The target is the RRM domain of Regulator of rDNA transcription protein 5 from Saccharomyces cerevisiae.

Target sequence: TTVYISNLPFTASERDLHAFLNNYGASSVLIPTQTVRRFSKRHNSNPRKPLGIAFAQFANNTLALKAIQDLNGTVFQNQKLFLKLHVP

Starting nanobody, numbered sequentially along the chain: QVQLVESGGGLVQAGGSLRLSCAASGRTSSINAVGWFRQAPGKEREFVAVVYLIIGYTDYAHSVKGRFTISRDNAKNTVYLQMNSLKPEDTAVYYCAVKDGGFFTSDYDYWGQGTQVTVSS

Modelled complex:
């Protein structure tokens, strides 16, 4: 079961997000990245940055729904996070 | 433990096409991303393409967008990189790599041996 997380700080690591979710039993965490459209002369390339979202997997719906119930709208690293079930 | 084997590399003229394959075996159930990277002699390894398996989202390095397509065969543990309109600057060893979401890191955790792609002018 997958939970979608939005309004994630760009500085958040998968390790930090996992620690935030640890009491709810997240089994995996993913913070996807994308290629930035603006060219960087410093790197001579288009760099990659986080999308500002994450996905956390849970063993079952019960664990996922508990995490959503308790954590949706709470503060993580000075930003309010929003959690919901991922709809494919 | 996950084993990755790339194939499909070779020599091709500029403007041509190649399709690379990345076959995964072993404990693949927690893999949540598959990426392609490349490394030319004397250069750092660079990102080429990724598919995030949970959501089906794909992304590409700017230098290959519109020319390369990453895809997956749902019936097999295989990811492909279709490379069209190849240029000499695409010459490199291409690696596939996977992220295991259970490691809670930003790194790709398993890497293939690489396959050589050479594009002649």
């Amino acid at each position: 079961t997958t939970v979608y997380i939005s309004n994630l700080p760009f500085t958040a690591s998968e390790r930090d997000l996992h620690a935030f979710l640890n009491n709810y039993g997240a089994s995996s965490v993913l913070i996807p990245t994308q290629t930035v459209r603006r060219f960087s002369k410093r790197h001579n390339s288009n760099p990659r940055k986080p999308l500002g979202i994450a996905f956390a997997q849970f063993a079952n719906n019960t664990l996922a729904l508990k995490a959503i119930q308790d954590l949706n709208g709470t503060v993580f690293q000075n930003q309010k996070l929003f959690l919901k079930l991922h709809v494919p | 433990q996950v084993q990755l084997v790339e194939s499909g590399g070779g020599l091709v003229q500029a403007g041509g096409s190649l399709r690379l394959s990345c076959a995964a075996s072993g404990r693949t159930s927690s893999i949540n991303a598959v990426g392609w990277f490349r490394q030319a002699p004397g250069k750092e390894r660079e990102f080429v393409a990724v598919v995030y398996l949970i959501i089906g989202y794909t992304d590409y390095a700017h230098s290959v967008k519109g020319r390369f397509t990453i895809s997956r065969d749902n019936a097999k543990n295989t990811v492909y990189l279709q490379m069209n309109s190849l240029k000499p600057e695409d010459t490199a060893v291409y690696y596939c790599a996977v992220k295991d979401g259970g490691f809670f890191t930003s790194d790709y955790d398993y890497w293939g041996q690489g396959t050589q792609v050479t594009v002649s002018s």

Every structure and binding effect described here is computed, and none has been measured.

What happens when the nanobody takes Ile54→Leu + Asp59→Gly + Gly101→Asn + Ser106→Asp? The variant ranks far worse, with no reliable placement on the target. Asp59, in CDR2, ordinarily lies against target Gln34, hydrogen-bonds to Thr35 and forms a salt bridge with Arg48. Glycine has no side chain for this work, though the other substitutions may share the blame.

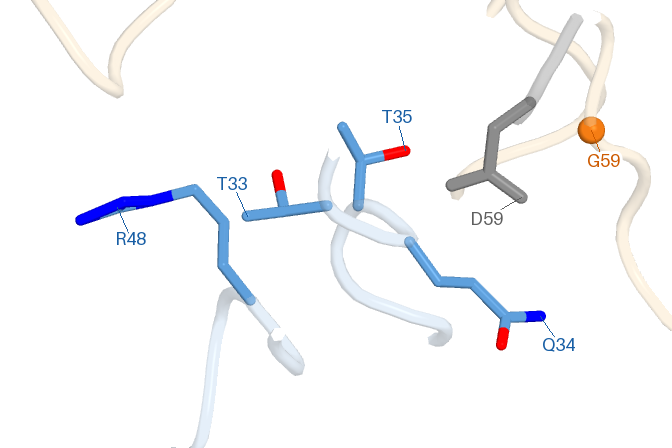
Asp59→Gly beside target Thr33, Gln34, Thr35 and Arg48, with the old side chain gray, the new orange and the target blue. Only one of the repeated predictions is pictured each time, with dashes for its possible hydrogen bonds; the description keeps to bonds found in a majority of the models.

How does Tyr52→Thr + Asp59→Gln + Gly102→Glu + Phe104→Leu fare? The calculation strongly disfavors it and finds no dependable pose. The binder's Tyr52 rests on target Leu30 and Pro32 and hydrogen-bonds to Thr33, a reach threonine probably lacks. Glutamine also removes the charge facing target Arg48.

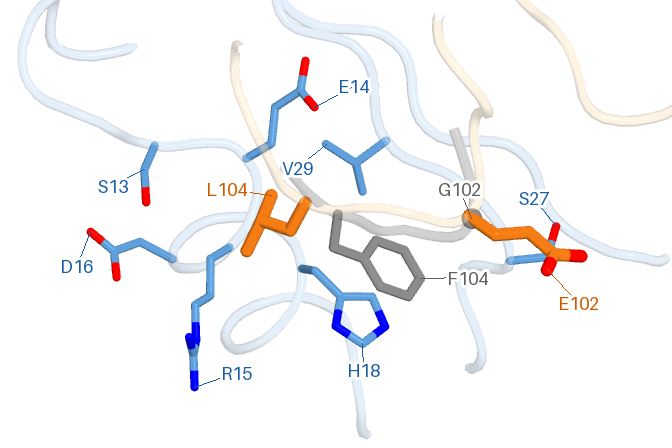
Phe104→Leu and Gly102→Glu laid onto the earlier pose, near target Glu14, Arg15 and His18.

What about Ile54→Pro + Lys99→Arg + Gly102→Val + Ser106→Thr? This is predicted to be very harmful, leaving the pose uncertain. Arginine keeps the charge that Lys99, in CDR3, pairs with target Glu14, but changes its geometry. Proline and valine could also strain their loops.

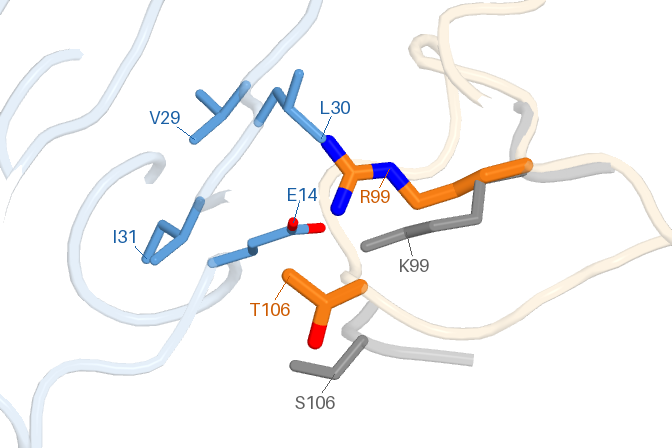
Lys99→Arg and Ser106→Thr laid onto the earlier pose, near target Glu14 and Val29.

Where does Tyr57→Pro + Asp59→Asn land? It ranks far below the start, without a convincing complex. Proline removes the ring touching target Leu51, while asparagine, though shaped like aspartate, cannot form the salt bridge to target Arg48.

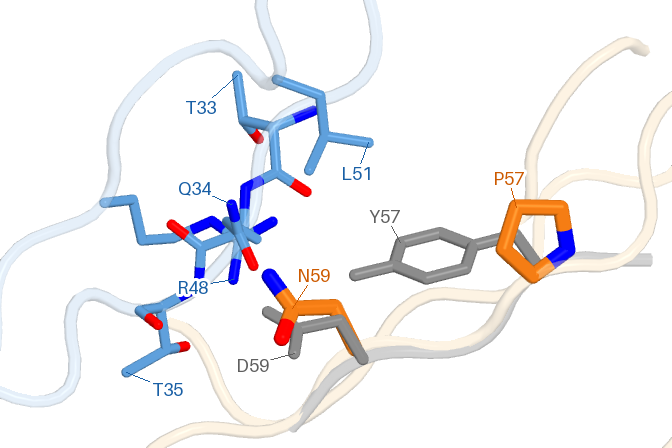
Asp59→Asn and Tyr57→Pro laid onto the earlier pose, near target Thr35, Arg48 and Leu51.

What does Gly101→Ala + Phe104→Trp do to CDR3? The variant ranks worse. Gly101 makes a backbone hydrogen bond with target Val29, whereas alanine only grazes Ser28. Tryptophan keeps target His18 and reaches Arg15, but gives up phenylalanine's contacts with Ser27, Ser28 and Val29. The added bulk seems to ease the loop off this strand.

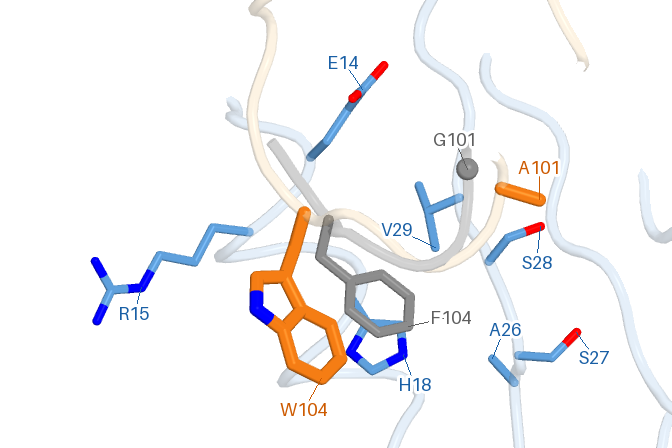
Phe104→Trp and Gly101→Ala near target Arg15, His18, Ser28 and Val29.

How is Tyr52→Asn + Phe104→Met + Thr105→Tyr + Ser106→Thr received? It is heavily disfavored, and no clear pose emerges. Binder positions 105 and 106 only brush target Glu14, so losing the well-packed rings at 52 and 104 is a likelier explanation.

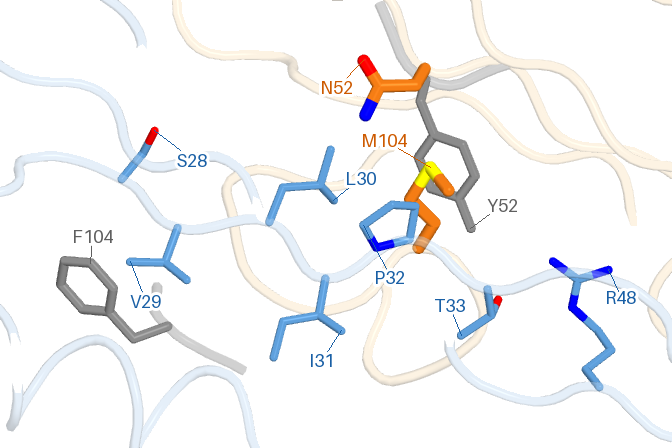
Phe104→Met and Tyr52→Asn laid onto the earlier pose, near target Val29, Leu30 and Thr33.

What comes of Asn32→Trp + Lys99→Tyr? The pair is predicted to be harmful, and its placement is unreliable. Asn32, in CDR1, sits against target Leu30, where tryptophan may be too large. Tyrosine forfeits the salt bridge with target Glu14.

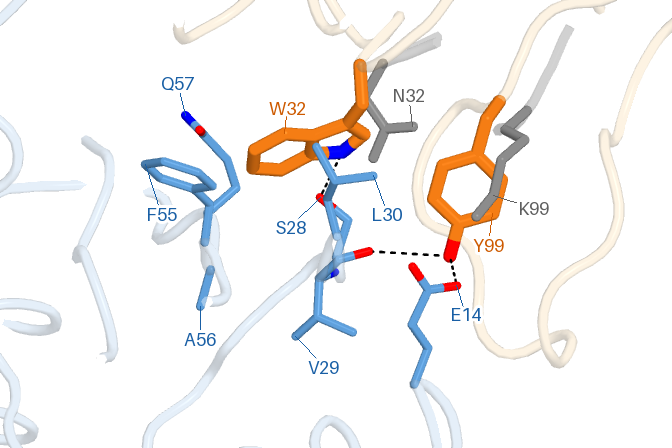
Asn32→Trp and Lys99→Tyr near target Glu14 and Leu30.

And Asp59→Phe + Gly102→Tyr? This variant ranks much worse and finds no settled position. Phenylalanine offers neither a hydrogen bond to target Thr35 nor a charge to Arg48. Tyrosine may also crowd target Ser27 and Ser28, which Gly102 just skims.

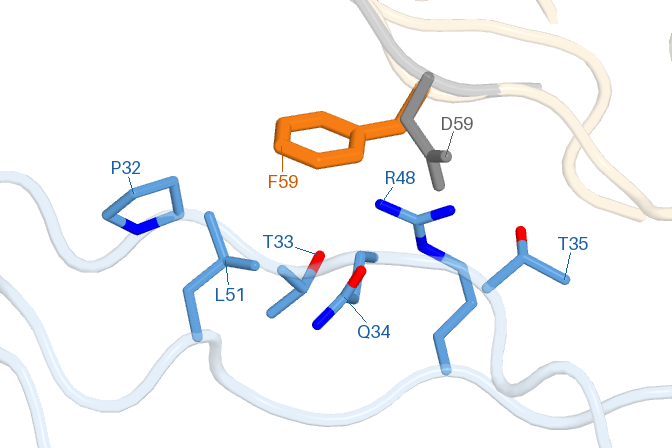
Asp59→Phe laid onto the earlier pose, near target Gln34, Thr35 and Arg48.

What follows from Ile54→Leu + Tyr57→Phe? The calculation favors it, and it becomes the working design. Leucine keeps isoleucine's contact with target Gln57. Phenylalanine stays on target Leu51 and adds Gln34, suggesting that the ring matters more here than the hydroxyl. Either substitution could supply the gain.

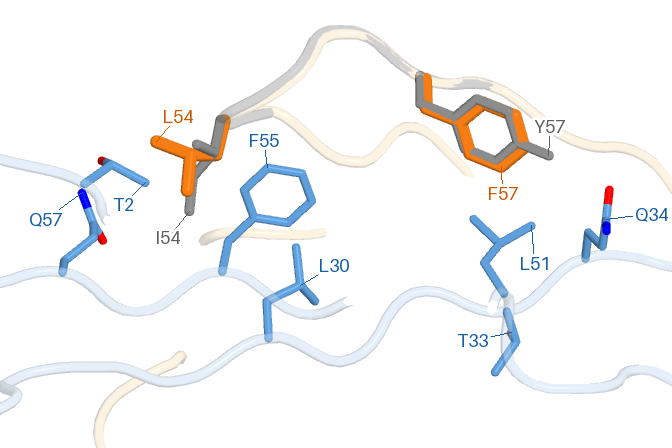
Tyr57→Phe and Ile54→Leu near target Gln34, Leu51 and Gln57.

On this background, how does Tyr52→Asn + Gly101→Ser do? It ranks far worse, with an unresolved pose. Asparagine is polar but probably cannot both cover target Leu30 and Pro32 and reach Thr33. Serine may disturb the binder's backbone pairing with target Val29.

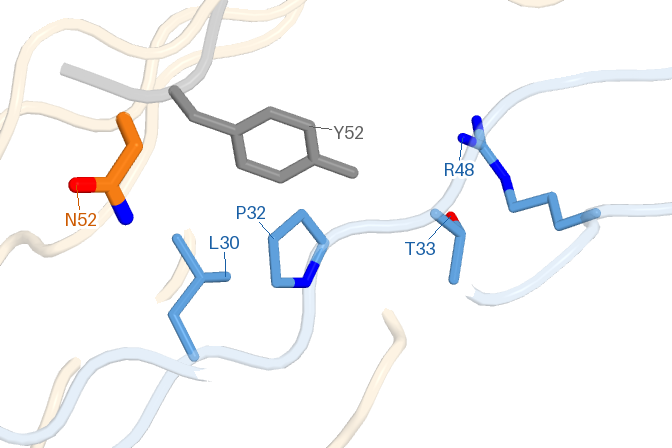
Tyr52→Asn near target Leu30, Pro32 and Thr33.

What is the effect of Tyr52→Val + Leu54→Val + Gly101→Leu + Phe104→Leu? It is predicted to be severely harmful, and no trustworthy complex forms. All the new side chains are hydrophobic, but valine cannot replace tyrosine's hydrogen bonding to target Thr33, and leucine adds bulk where Gly101 closely approaches target Val29.

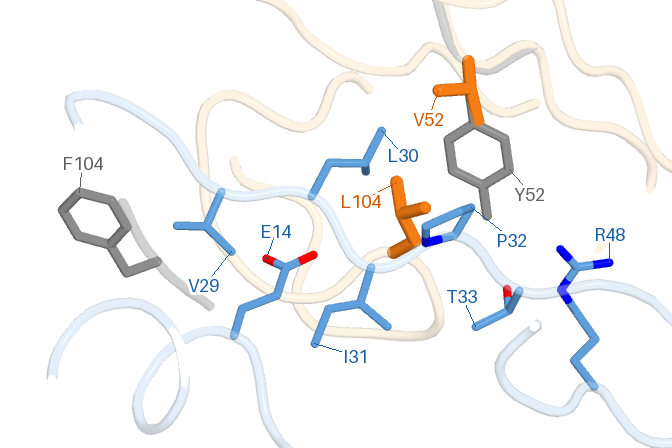
Phe104→Leu and Tyr52→Val laid onto the earlier pose, near target Val29, Leu30 and Thr33.

Where does Asn32→His + Ile55→Thr + Lys99→Tyr + Phe104→Asp rank? Far behind the working design, with no firm placement. Threonine makes the contact with target Phe55 more polar. Losing Lys99 while adding aspartate also makes CDR3 more negative near target Glu14, which may repel it.

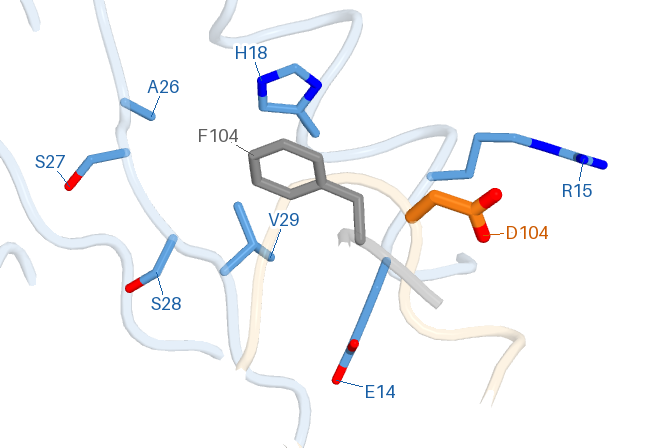
Phe104→Asp laid onto the earlier pose, near target Glu14, Arg15 and His18.

What does the calculation make of Tyr52→Phe + Ile55→Gly + Phe57→Tyr + Gly101→Arg? It strongly disfavors the variant and cannot place it securely. Position 52 keeps its ring but loses the hydroxyl, while glycine removes the side chain resting on target Phe55. With a bulky arginine arriving too, the causes cannot be separated.

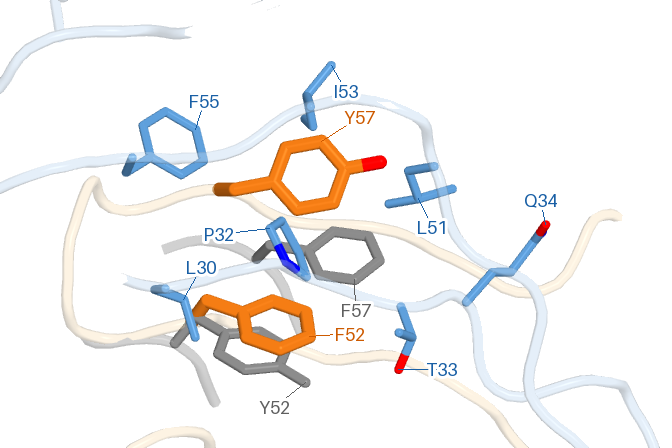
Tyr52→Phe and Phe57→Tyr near target Leu30, Thr33, Gln34 and Leu51.

How about Tyr52→Thr + Ile55→Ala + Phe57→Arg + Phe104→Leu? It ranks much worse, and its pose is doubtful. CDR2 sheds much of the nonpolar surface that meets target Leu30, Pro32, Leu51 and Phe55, which plausibly explains the decline.

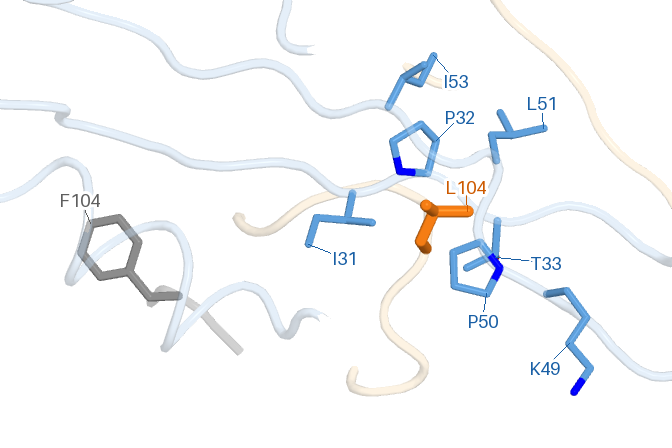
Phe104→Leu laid onto the earlier pose, with target Ile31, Pro32, Thr33 and Leu51.

What results from Tyr52→Phe + Gly101→Ser + Phe104→Ile + Ser106→Leu? The set is predicted to be very harmful, with no credible pose. It again removes the hydroxyl at 52 and adds a side chain at 101, potentially unsettling hydrogen bonds to target Thr33 and Val29.

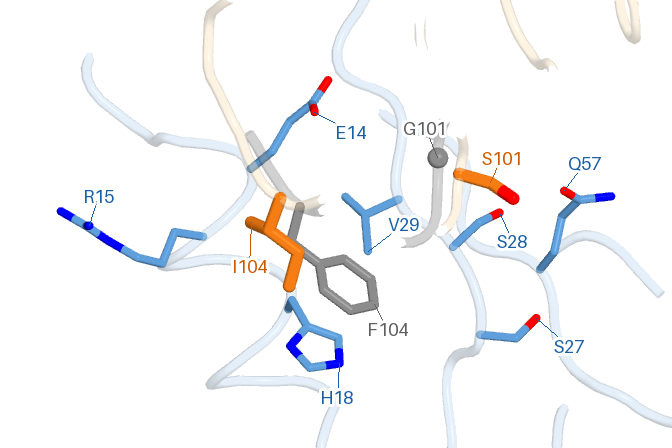
Phe104→Ile and Gly101→Ser laid onto the earlier pose, near target Arg15, His18 and Val29.

How does Asn32→Tyr + Leu54→Met compare? It ranks far worse and yields no definite complex. Tyrosine may crowd target Leu30, while methionine offers a longer, flexible chain near target Gln57. This variant alone cannot say which matters.

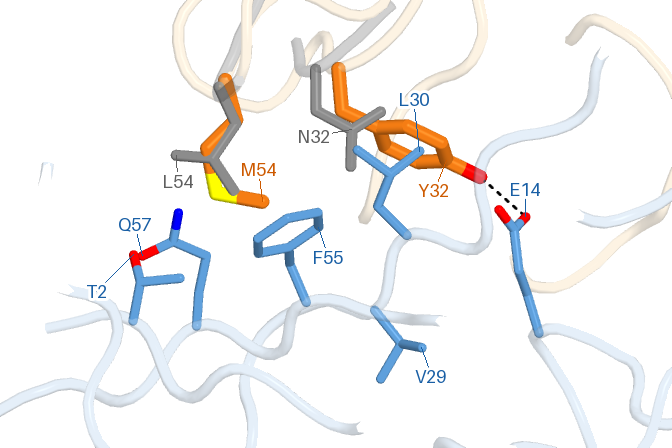
Leu54→Met and Asn32→Tyr near target Leu30, Phe55 and Gln57.

What happens with Leu53→Pro + Leu54→Met + Phe57→Trp + Phe104→Leu? It ranks far better and becomes the working design. Where Leu54 meets only target Gln57, methionine also spreads over Thr2, Ser28, Val29, Leu30 and Phe55. Tryptophan trades target Gln34 and Leu51 for the hydrophobic Ile53 and Phe55. Leu104 lies against target Arg15 and His18, leaving Ser27, Ser28 and Val29. Position 53 makes no lasting contact before or after, so proline may act through loop shape.

Unchanged binder residues respond too. Asn32 gains hydrogen bonds to target Glu14 and the Val29 backbone, Tyr52 gains one to Arg48, and Gly101 loses its bond to Val29. Broader packing on the target's sheet probably helps, but no substitution earns the credit alone. Met54 and Leu104 both appear in earlier disfavored variants, so their companions evidently matter.

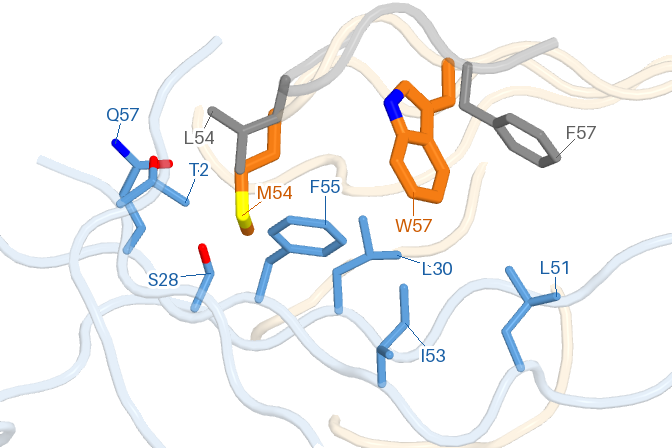
Leu54→Met and Phe57→Trp near target Leu30, Ile53, Phe55 and Gln57.

What does Asn32→Gly + Leu104→Gly do? The calculation disfavors it sharply, and the pose becomes uncertain. Glycine removes both the amide that hydrogen-bonds to target Glu14 and Val29 and the side chain resting on Arg15 and His18. It may loosen both loops as well.

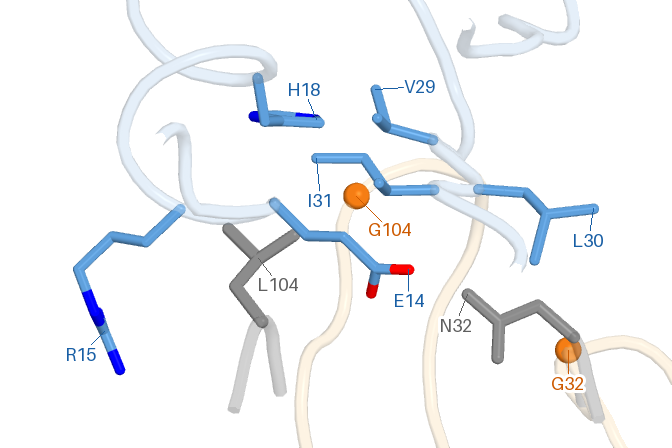
Leu104→Gly and Asn32→Gly laid onto the earlier pose, near target Glu14, Arg15, His18 and Val29.

The best design overall carries Leu53→Pro + Ile54→Met + Tyr57→Trp + Phe104→Leu relative to the start. It ranks far better than that nanobody, and its interface is predicted with confidence.

Final sequence: QVQLVESGGGLVQAGGSLRLSCAASGRTSSINAVGWFRQAPGKEREFVAVVYPMIGWTDYAHSVKGRFTISRDNAKNTVYLQMNSLKPEDTAVYYCAVKDGGFLTSDYDYWGQGTQVTVSS

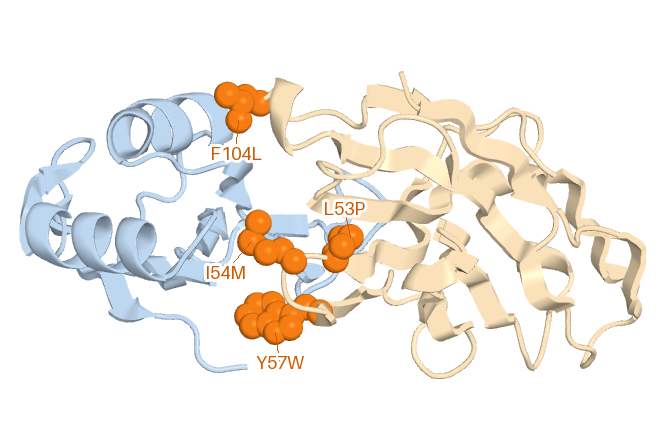
The whole final complex, with the target pale blue, the binder pale orange and side chains that differ from the start as orange spheres.

What, then, does this target want? The predictions favor hydrophobic CDR2 side chains across its sheet: flexible Met54 and Ile55 on target Leu30 and Phe55, and aromatic Trp57 on Ile53 and Phe55, with Pro53 alongside. Binder position 104 suits a hydrophobic residue such as leucine against target Arg15 and His18.

Around this packing, they favor keeping the binder's polar anchors: Tyr52 for target Thr33 and Arg48, acidic Asp59 for Thr35 and Arg48, basic Lys99 for Glu14, and compact Asn32 for Glu14 and Val29. Every variant that replaces one of these, or Gly101, ranks worse, although always with other substitutions present. The predictions therefore argue against removing those charges and hydrogen bonds, shrinking Ile55, or adding bulk at 32, 101 or 102.